# An antibody Fv against putative 2'-deoxynucleoside 5'-phosphate N-hydrolase 1

The site on putative 2'-deoxynucleoside 5'-phosphate N-hydrolase 1 posed a problem of mixed chemistry. Its helices and loops set acidic and basic side chains beside hydrophobic ones, and a binder covering such a surface must compensate for the water it strips from charged groups. All structures and binding effects described here came from computation rather than experiment.

Target sequence: MNFYFAGAIRGGRDDAEIYRNIIEFLQSRGTVLTEHVGDETLLQEEQSLSEKEIYARDMRWLEEADLLIAEVSTPSLGVGYELAVAEKLNIPCLCLFRNNKNNSLSAMIAGNSFFKVIVYTSLKEVEKYISHSLQKFFDSKSQINPFS

Starting Fv: VH: QVQLVESGGGVVRPGRSLRLSCAASGFTISSRSMNWVRQAPGKGLEWVAYIRASNGIKYYRDSVKGRFTISRDDSKNTLYLQMNSLRTEDTAVYYCARPLIPLPKSRQNPNDPEVWGLGTTVTVSS VL: DIVMTQSPLSLSVTPGEPASISCRSSQSLLGFLSSNVPDWYLQKPGHSPQLLIYLDTQRASGVPDRFSGSGSGTEYTLKISRVEAEDVGVYYCMQKNLGRLTFGQGTKLEIK

Modelled complex:
């Protein structure tokens, strides 16, 4: 199982901790291609790559992803772009939005029925939802959108 | 050790069908995206078909679309290429290939390299 | 419908000398769902193709550091700093776009 995790790299310390916890949970279920999003050391190593190298790598990762999990509480142009690519590739997308953040989710994400949006207040809610969705995905032999 | 072995090639007349098989060992065929690539005698490489690991989405080169079907059978760990309405220009050695995925550092797995089979020969002649 | 054009189509090199193979795409693939960075393959005589370089610059496992890739836009280059006898074969560039692959026509490298 290959996961593509999308999150705002410049979302601050609180976001980085949340991303790391979601990524660690996903790593117990498979490979997280974008694990660096939750790891400051790996993010620093990425800074040595050109923009072209990063883009090419991430597009290759998206093509091999089974599922995309986006944390969308902090706005990010990169996350929005990755969601659009995933939709074109017909990769099921789960968008996680924190209930305790005083922000609204962009209509470009919230208004698109291809994306499943879950408002959450705890990581346990996220883990429970993903675990159930993964079971549906395995039971269908990866033939259905497990977030619908 | 990861290995791909093609079979099912042969000599057939135009308009006939063949099914090529690609038996995988050392990994689960449905866990990875797969390609069929062909090479006509004395010619270069030509991509034929692709199947994505996750949702099984398939792409074909235009000249084979509607005639060829890529598929896989997880119970036999085998990739297939069903070739219908064969033409003389389909004459080639057919390879199956598992593309490389750049993996994150925590998953640097030696079973991840790009792997090609040895090929199976299809000859379409009257 | 992207065409990858290689130059030269044939190359004869004295052992120990450098070699350079060019690959040009028919259009810039800059934009949504596109990558204009090629992979490079070597097909040795009587063998299946093997990946040398992926994502323009990254060497596949076991590929010597005398092989390097570079380029931008529509122009890409594979360089061999010192050609050895084992480098004989046909070199292909390949570009991937939305699961569709396009190979160049190949460059045959021979030893002088």
């Amino acid at each position: 199982m290959n996961f593509y995790f999308a999150g705002a790299i410049r979302g601050g310390r609180d976001d980085a901790e949340i991303y790391r916890n979601i990524i660690e949970f996903l790593q117990s279920r498979g490979t997280v291609l974008t694990e660096h999003v939750g790891d400051e050391t790996l993010l620093q190593e990425e800074q040595s790559l050109s923009e072209k190298e990063i883009y090419a790598r991430d597009m290759r990762w998206l093509e091999e992803a089974d599922l995309l999990i986006a944390e969308v509480s902090t706005p990010s142009l990169g996350v929005g772009y990755e969601l659009a690519v995933a939709e074109k590739l017909n990769i099921p997308c789960l968008c996680l939005f924190r209930n305790n953040k005083n922000n609204s989710l962009s209509a470009m994400i919230a208004g698109n029925s291809f994306f499943k949006v879950i408002v959450y207040t705890s990581l346990k809610e996220v883990e429970k939802y993903i675990s159930h969705s993964l079971q549906k995905f395995f039971d269908s032999k990866s033939q259905i959108n497990p977030f619908s | 050790q990861v290995q791909l072995v093609e079979s099912g090639g042969g000599v057939v007349r135009p308009g006939r069908s063949l099914r090529l098989s690609c038996a995988a060992s050392g990994f689960t065929i449905s866990s990875r995206s797969m390609n069929w690539v062909r090479q006509a005698p004395g010619k270069g490489l030509e991509w034929v078909a692709y199947i994505r690991a996750s949702n099984g989405i398939k792409y074909y080169r235009d000249s084979v679309k509607g005639r060829f079907t890529i598929s896989r059978d997880d119970s036999k760990n085998t990739l297939y290429l069903q070739m219908n309405s064969l033409r003389t220009e389909d004459t080639a050695v057919y390879y199956c290939a598992r593309p490389l995925i750049p993996l994150p550092k925590s998953r640097q797995n030696p079973n991840d390299p790009e792997v090609w089979g040895l090929g199976t020969t299809v000859t379409v002649s009257s | 419908d992207i065409v990858m054009t290689q130059s030269p189509l044939s190359l004869s090199v004295t052992p120990g000398e450098p070699a350079s193979i060019s690959c040009r795409s028919s259009q810039s693939l800059l934009g949504f769902l596109s990558s204009n960075v090629p992979d490079w393959y070597l097909q040795k005589p009587g063998h299946s193709p093997q990946l040398l370089i992926y994502l323009d610059t990254q060497r596949a496992s076991g590929v010597p550091d005398r092989f390097s890739g570079s380029g931008s836009g529509t122009e890409y280059t594979l360089k061999i700093s010192r050609v050895e006898a084992e480098d004989v074969g046909v070199y292909y560039c390949m570009q991937k776009n939305l699961g569709r692959l396009t190979f160049g026509q190949g460059t045959k490298l021979e030893i002088k």

Numbering is sequential along each chain rather than by an antibody scheme. Binder residues carry VH or VL, and all others belong to the target.

## The light-chain edge and the heavy-chain rim

The first variant put glutamate in place of VL Val37, which rested against target Lys52, and tryptophan in place of VL Asp39, which formed a salt bridge with Arg60. The pair was predicted to destabilize the complex severely. No reliable pose emerged, so the cause was uncertain, though trading a salt bridge for a bulky ring was a plausible cost. The starting Fv remained the working design.

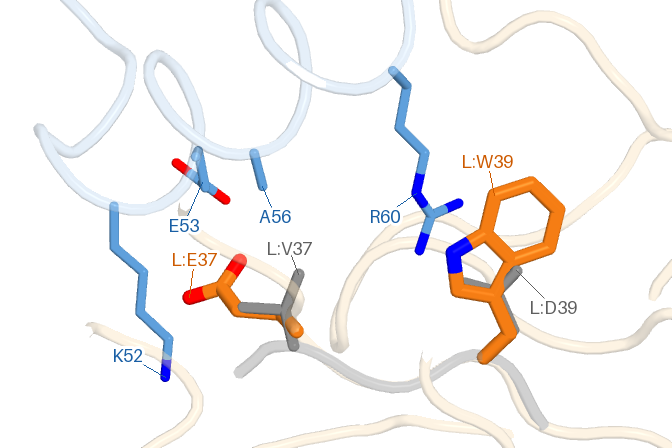
Glutamate in place of VL Val37 and tryptophan in place of VL Asp39, overlaid on the earlier pose, with old side chains gray, new ones orange and target Lys52, Glu53, Ala56 and Arg60 blue. Each close-up shows one of several predicted models, with close polar atoms joined by dashes; only those that persist from model to model count as bonds in the text.

Next came tyrosine in place of VH Arg107, which had no consistent partner, and glutamate in place of VL Ser34, which grazed Tyr55. These mutations left predicted binding about as it was and were not kept. The tyrosine only brushed Glu35 and the glutamate found no partner, so probably neither had much to contribute.

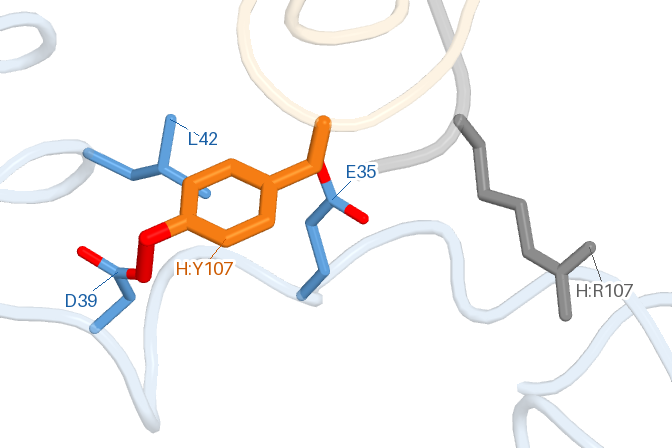
Tyrosine in place of VH Arg107 near target Glu35, Asp39 and Leu42, with the old binder overlaid on the new pose.

Asparagine went in place of VH Ser31, which made no lasting contact, and alanine in place of VH Ser54, which lay against Asp66. The modelled hold was neither firmer nor looser, and the working design stood. The asparagine hydrogen-bonded to Met1 and Asn2, and the alanine backbone to Asp66 and Ser142. Such bonds may only have replaced bonds to water, and VH Arg52 also lost its packing against Leu89.

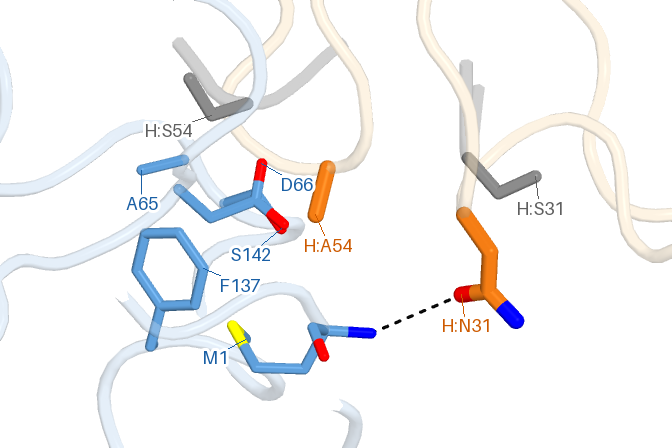
Alanine in place of VH Ser54 and asparagine in place of VH Ser31, with target Met1, Asp66 and Ser142.

## CDR-H3 and the light-chain loops

Tyrosine in place of the unengaged VH Arg107 returned, now with aspartate in place of VL Leu55, which covered Ala56, Arg57 and Arg60. Predicted engagement persisted essentially unchanged, and neither mutation was retained. The tyrosine met Thr31, while the aspartate kept Ala56 and formed a salt bridge with Arg60. Charge pairing may have roughly repaid the lost hydrophobic contact.

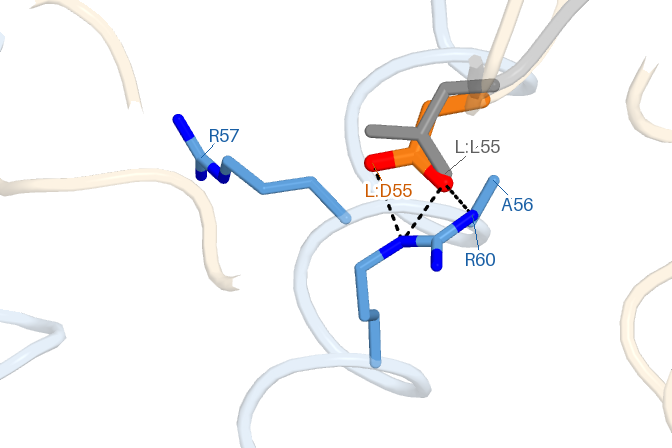
Aspartate in place of VL Leu55, with target Ala56, Arg57 and Arg60.

Another variant had asparagine in place of VH Pro102, which held Trp61 through packing and a backbone hydrogen bond, and threonine in place of VL Ser34, at the fringe of Tyr55. Computed binding stayed about level, and the pair was set aside. The threonine made no stable contact. The asparagine lost the packing but kept the backbone bond, suggesting that the proline ring was dispensable.

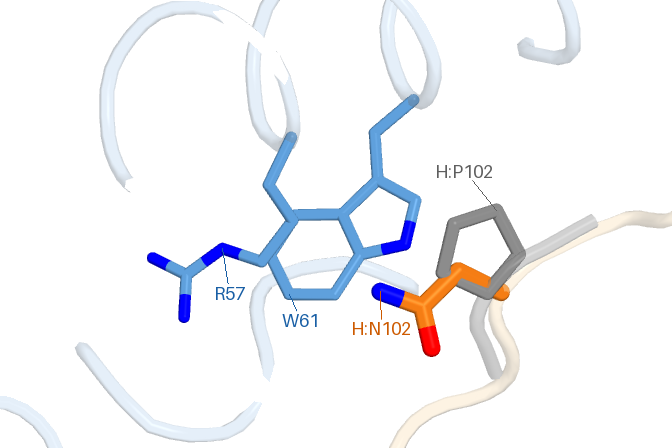
Asparagine in place of VH Pro102, with target Arg57 and Trp61.

Arginine in place of VH Ser106, then without a regular partner, accompanied valine in place of VL Ser34, beside Tyr55. Predicted affinity slipped, and both were dropped. The arginine reached Leu42 and paired with Glu45, while the valine still only grazed Tyr55. These contacts did not explain the loss.

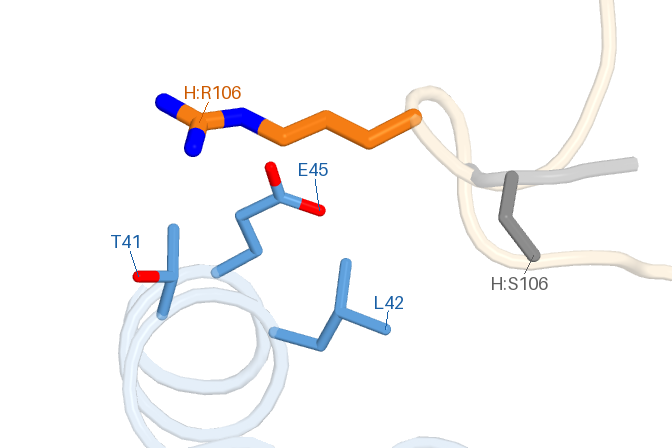
Arginine in place of VH Ser106 near target Thr41, Leu42 and Glu45, with the old binder overlaid on the new pose.

## Around target Glu63 and Glu64

Proline went in place of VH Ala53, which skimmed Asp66, and methionine in place of VH Leu103, which had no settled contact. The pair was predicted to stabilize the complex and entered the working design. The proline nestled against Glu64, and the methionine brushed target Thr31 and Leu33. VH Arg32 gained a salt bridge to Glu64, and VH Arg52 exchanged its hydrogen bond to the Leu89 backbone for bonds to those of Leu62 and Ala65. Proline may have stiffened CDR-H2 in a useful shape, although neither mutation was tested alone.

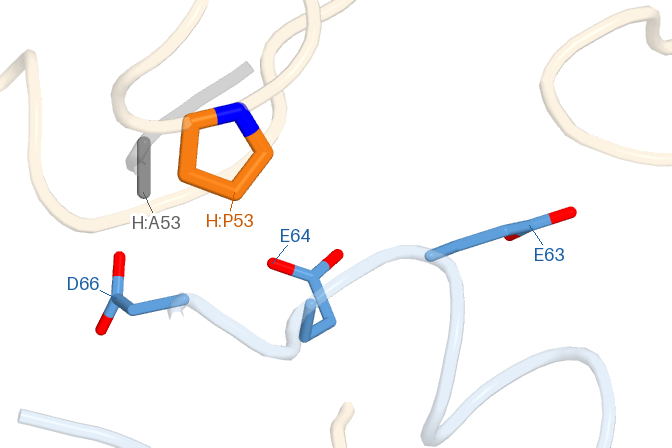
Proline in place of VH Ala53, with target Glu63, Glu64 and Asp66.

Lysine in place of VH Ile57, which leaned on Leu89, came with phenylalanine in place of VL Ser35, which touched Ala56. Together they weakened predicted binding and were discarded. The ring reached Met59 and Glu63, but the lysine scarcely met Lys88 and Leu89, and VH Asn55 lost its hydrogen bonds to the Leu89 and Asn90 backbones. A positive charge near Lys88 was probably a poor substitute for hydrophobic contact.

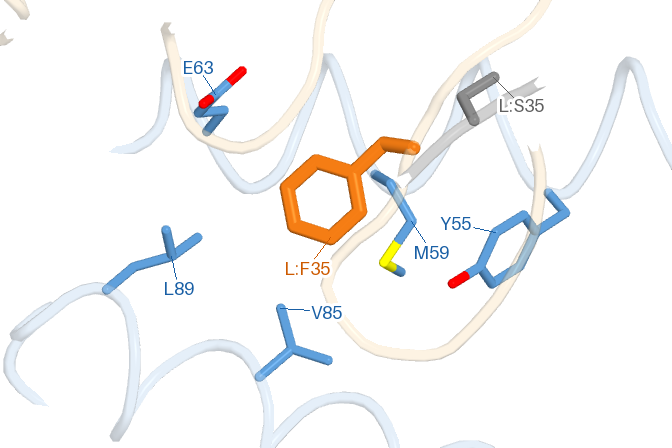
Phenylalanine in place of VL Ser35 near target Tyr55, Met59 and Glu63, with the old binder overlaid on the new pose.

Tyrosine was put in place of VH Arg32, the salt-bridge partner of Glu64, and arginine in place of VH Pro104, which sat against target Thr31, Leu33 and Glu35. The predicted hold was far looser than that of the working design, which stood. The variant could not be placed with confidence. Loss of the charge pair, the proline's fit or both could have been responsible.

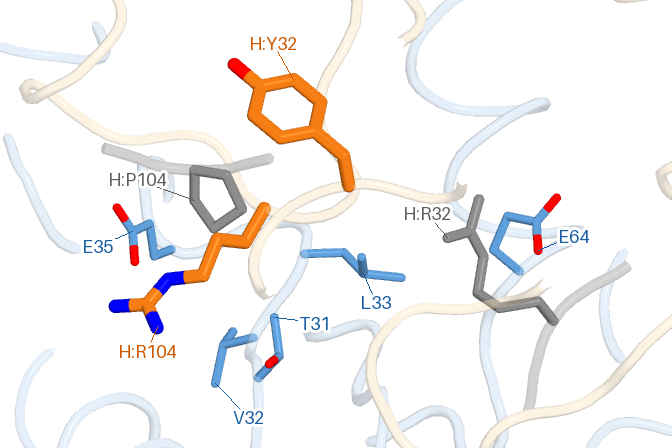
Arginine in place of VH Pro104 and tyrosine in place of VH Arg32, with target Thr31, Leu33, Glu35 and Glu64.

## The hydrophobic patch around target Met59 and Val85

Leucine in place of VH Pro99, in glancing contact with Glu64, was combined with isoleucine in place of VL Leu98, which touched Met59, Glu63 and Val85 and bonded to Glu63 through its backbone. Modelled engagement intensified, and both were carried forward. VH Leu99 had no persistent contact, while VL Ile98 lay against Met59, Glu63 and Leu89. VH Tyr50 gained a hydrogen bond to Glu63, and VL Phe32 regained Val85. Either mutation may have helped these neighbors settle.

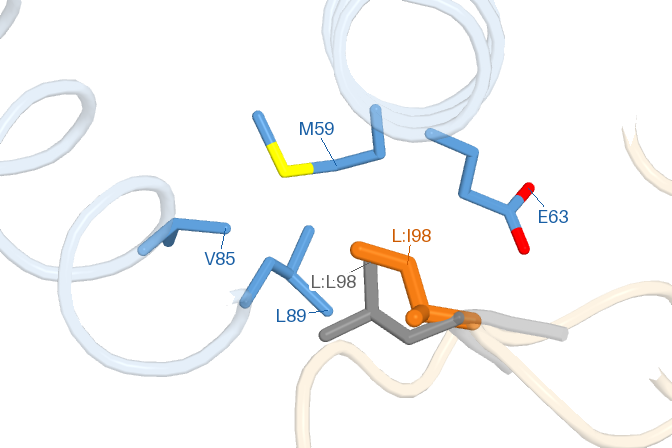
Isoleucine in place of VL Leu98, with target Met59, Glu63, Val85 and Leu89.

Proline went in place of VL Leu33, which contacted Met59, Tyr81 and Val85, and asparagine in place of VL Gly99, whose backbone bonded to Glu63. Predicted binding fell, and neither was kept. Of the leucine's partners the proline retained only Val85, and the asparagine lost the Glu63 bond, which may depend on a backbone shape easier for glycine.

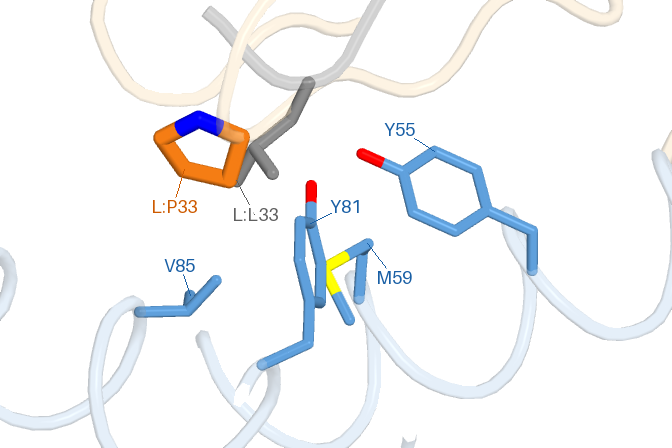
Proline in place of VL Leu33, with target Tyr55, Met59, Tyr81 and Val85.

Glycine in place of the same VL Leu33 was then paired with asparagine in place of VL Asp56, which sat near the like-charged Glu53. Expected affinity climbed, making this the working design. The glycine merely skimmed Tyr55, but VL Phe32 gained Leu89. The asparagine packed against Glu53 and hydrogen-bonded to it, while VL Thr57 lost its own bond there. Relief of charge repulsion was a likely contributor, though not separable from the glycine's effect.

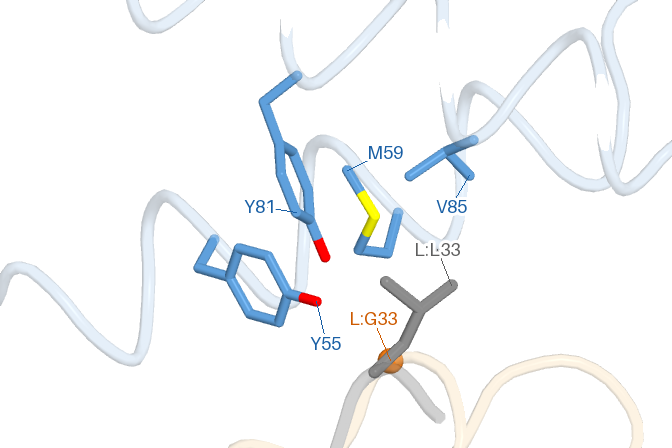
Glycine in place of VL Leu33, with target Tyr55, Met59, Tyr81 and Val85.

## The CDR-H3 tip and the light-chain flank

Glutamine went in place of VH Arg32, still paired with Glu64, and methionine in place of VH Pro104, still against target Thr31, Leu33 and Glu35. The mutations destabilized the modelled complex and were rejected. The glutamine hardly reached Glu64, the methionine lay instead against His36, Leu42, Glu45 and Trp61, and VH Lys105 lost its salt bridge to Glu45. The new packing apparently could not repay the lost charge pairs.

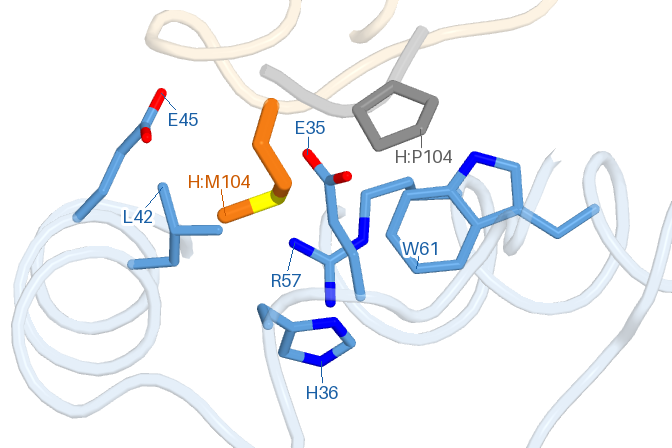
Methionine in place of VH Pro104 near target His36, Leu42, Glu45 and Trp61, with the old binder overlaid on the new pose.

A further variant restored leucine in place of both VL Gly33, which grazed Tyr55, and VL Ile98, which contacted Met59, Glu63 and Leu89. This weakened predicted binding, so the working design stood. VL Leu33 reached Val85, VL Leu98 held only Glu63, and VL Phe32 lost Leu89. Glycine and isoleucine together seemed to let the light chain fit the patch better.

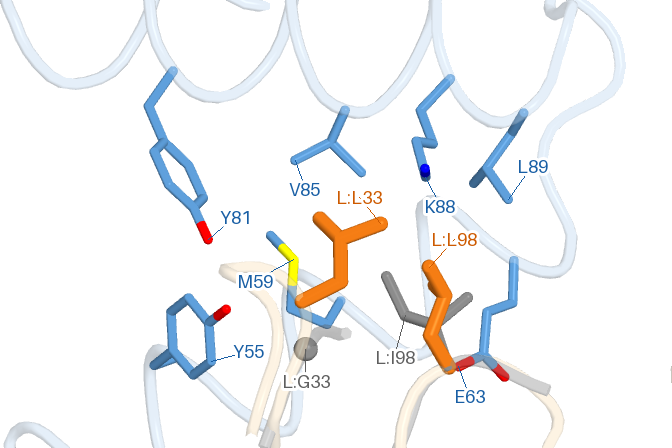
Leucine in place of VL Ile98 and VL Gly33, with target Met59, Glu63, Val85 and Leu89.

Aspartate in place of VL Ser34, lightly touching Tyr55, came with threonine in place of VL Asn56, the hydrogen-bond partner of Glu53. The computed hold was looser, and both were dropped. The aspartate stayed marginal, while the threonine touched Glu53 without bonding to it. That missing bond may have mattered, as may the packing on Leu89 lost by VH Arg52 and VL Phe32.

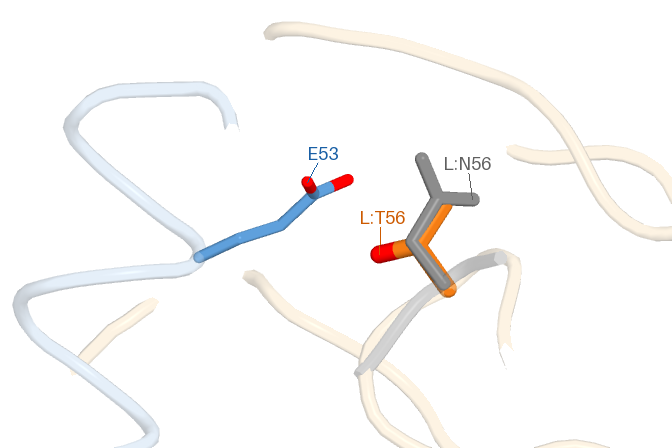
Threonine in place of VL Asn56, with target Glu53.

Tyrosine in place of VH Pro104, against target Thr31, Leu33 and Glu35, was joined by glutamate in place of VL Val37, against Lys52, Glu53 and Ala56. Predicted engagement waned sharply, and neither was adopted. The tyrosine hydrogen-bonded to target Leu33 and His36 and packed widely, and the glutamate paired with Lys52. However, the pose shifted, VH Tyr50 lost Glu63 and VH Arg32 lost its packing on Glu64. The local gains probably came at the expense of the central fit.

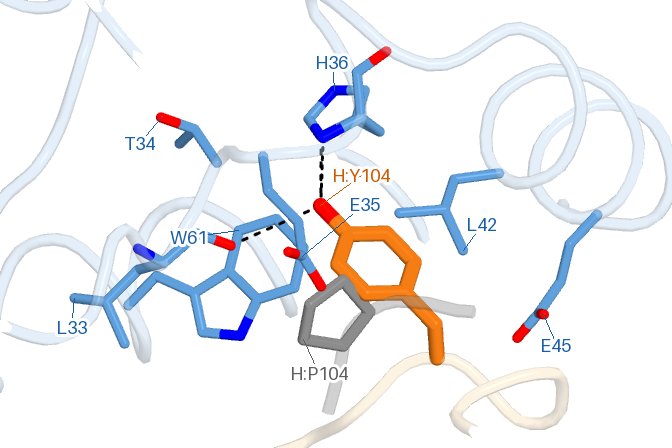
Tyrosine in place of VH Pro104 near target Leu33, Glu35, His36, Leu42 and Trp61, with the old binder overlaid on the new pose.

## The interface as a whole

The best design carried VH Pro53, VH Leu99 and VH Met103 with VL Gly33, VL Asn56 and VL Ile98. It was predicted to bind far better than the starting Fv, with a confidently modelled interface.

Final Fv: VH: QVQLVESGGGVVRPGRSLRLSCAASGFTISSRSMNWVRQAPGKGLEWVAYIRPSNGIKYYRDSVKGRFTISRDDSKNTLYLQMNSLRTEDTAVYYCARLLIPMPKSRQNPNDPEVWGLGTTVTVSS VL: DIVMTQSPLSLSVTPGEPASISCRSSQSLLGFGSSNVPDWYLQKPGHSPQLLIYLNTQRASGVPDRFSGSGSGTEYTLKISRVEAEDVGVYYCMQKNIGRLTFGQGTKLEIK

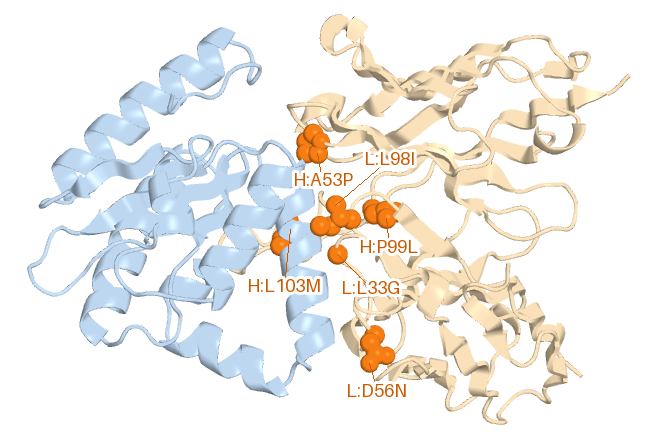
The final complex, with the target pale blue, the binder pale orange and side chains that differ from the start as orange spheres.

The predictions favored basic and hydrogen-bonding partners for the target's acids: VH Arg32 and VH Ser33 at Glu64, VH Tyr50, VL Lys96 and the VL Gly99 backbone at Glu63, VH Lys105 at Glu45, and a neutral amide, VL Asn56, at Glu53. VH Arg52 and VH Asn55 bonded to target backbone, and the acidic VL Asp39 answered Arg60. Nonpolar side chains suited the patch of Met59, Val85 and Leu89, covered by VL Phe32, VL Ile98 and VH Ile57. Compact residues were favored at VH Pro53, VH Pro104, VL Gly33 and VL Val37.

The predictions disfavored variants with a large residue in place of VH Pro104, glutamate in place of VL Val37, or a lost charge at VH Arg32 or VL Asp39, although each mutation was seen only alongside another. New contacts at the rim did not reliably improve predicted binding, least of all when the fit around Glu63 and Glu64 was disturbed.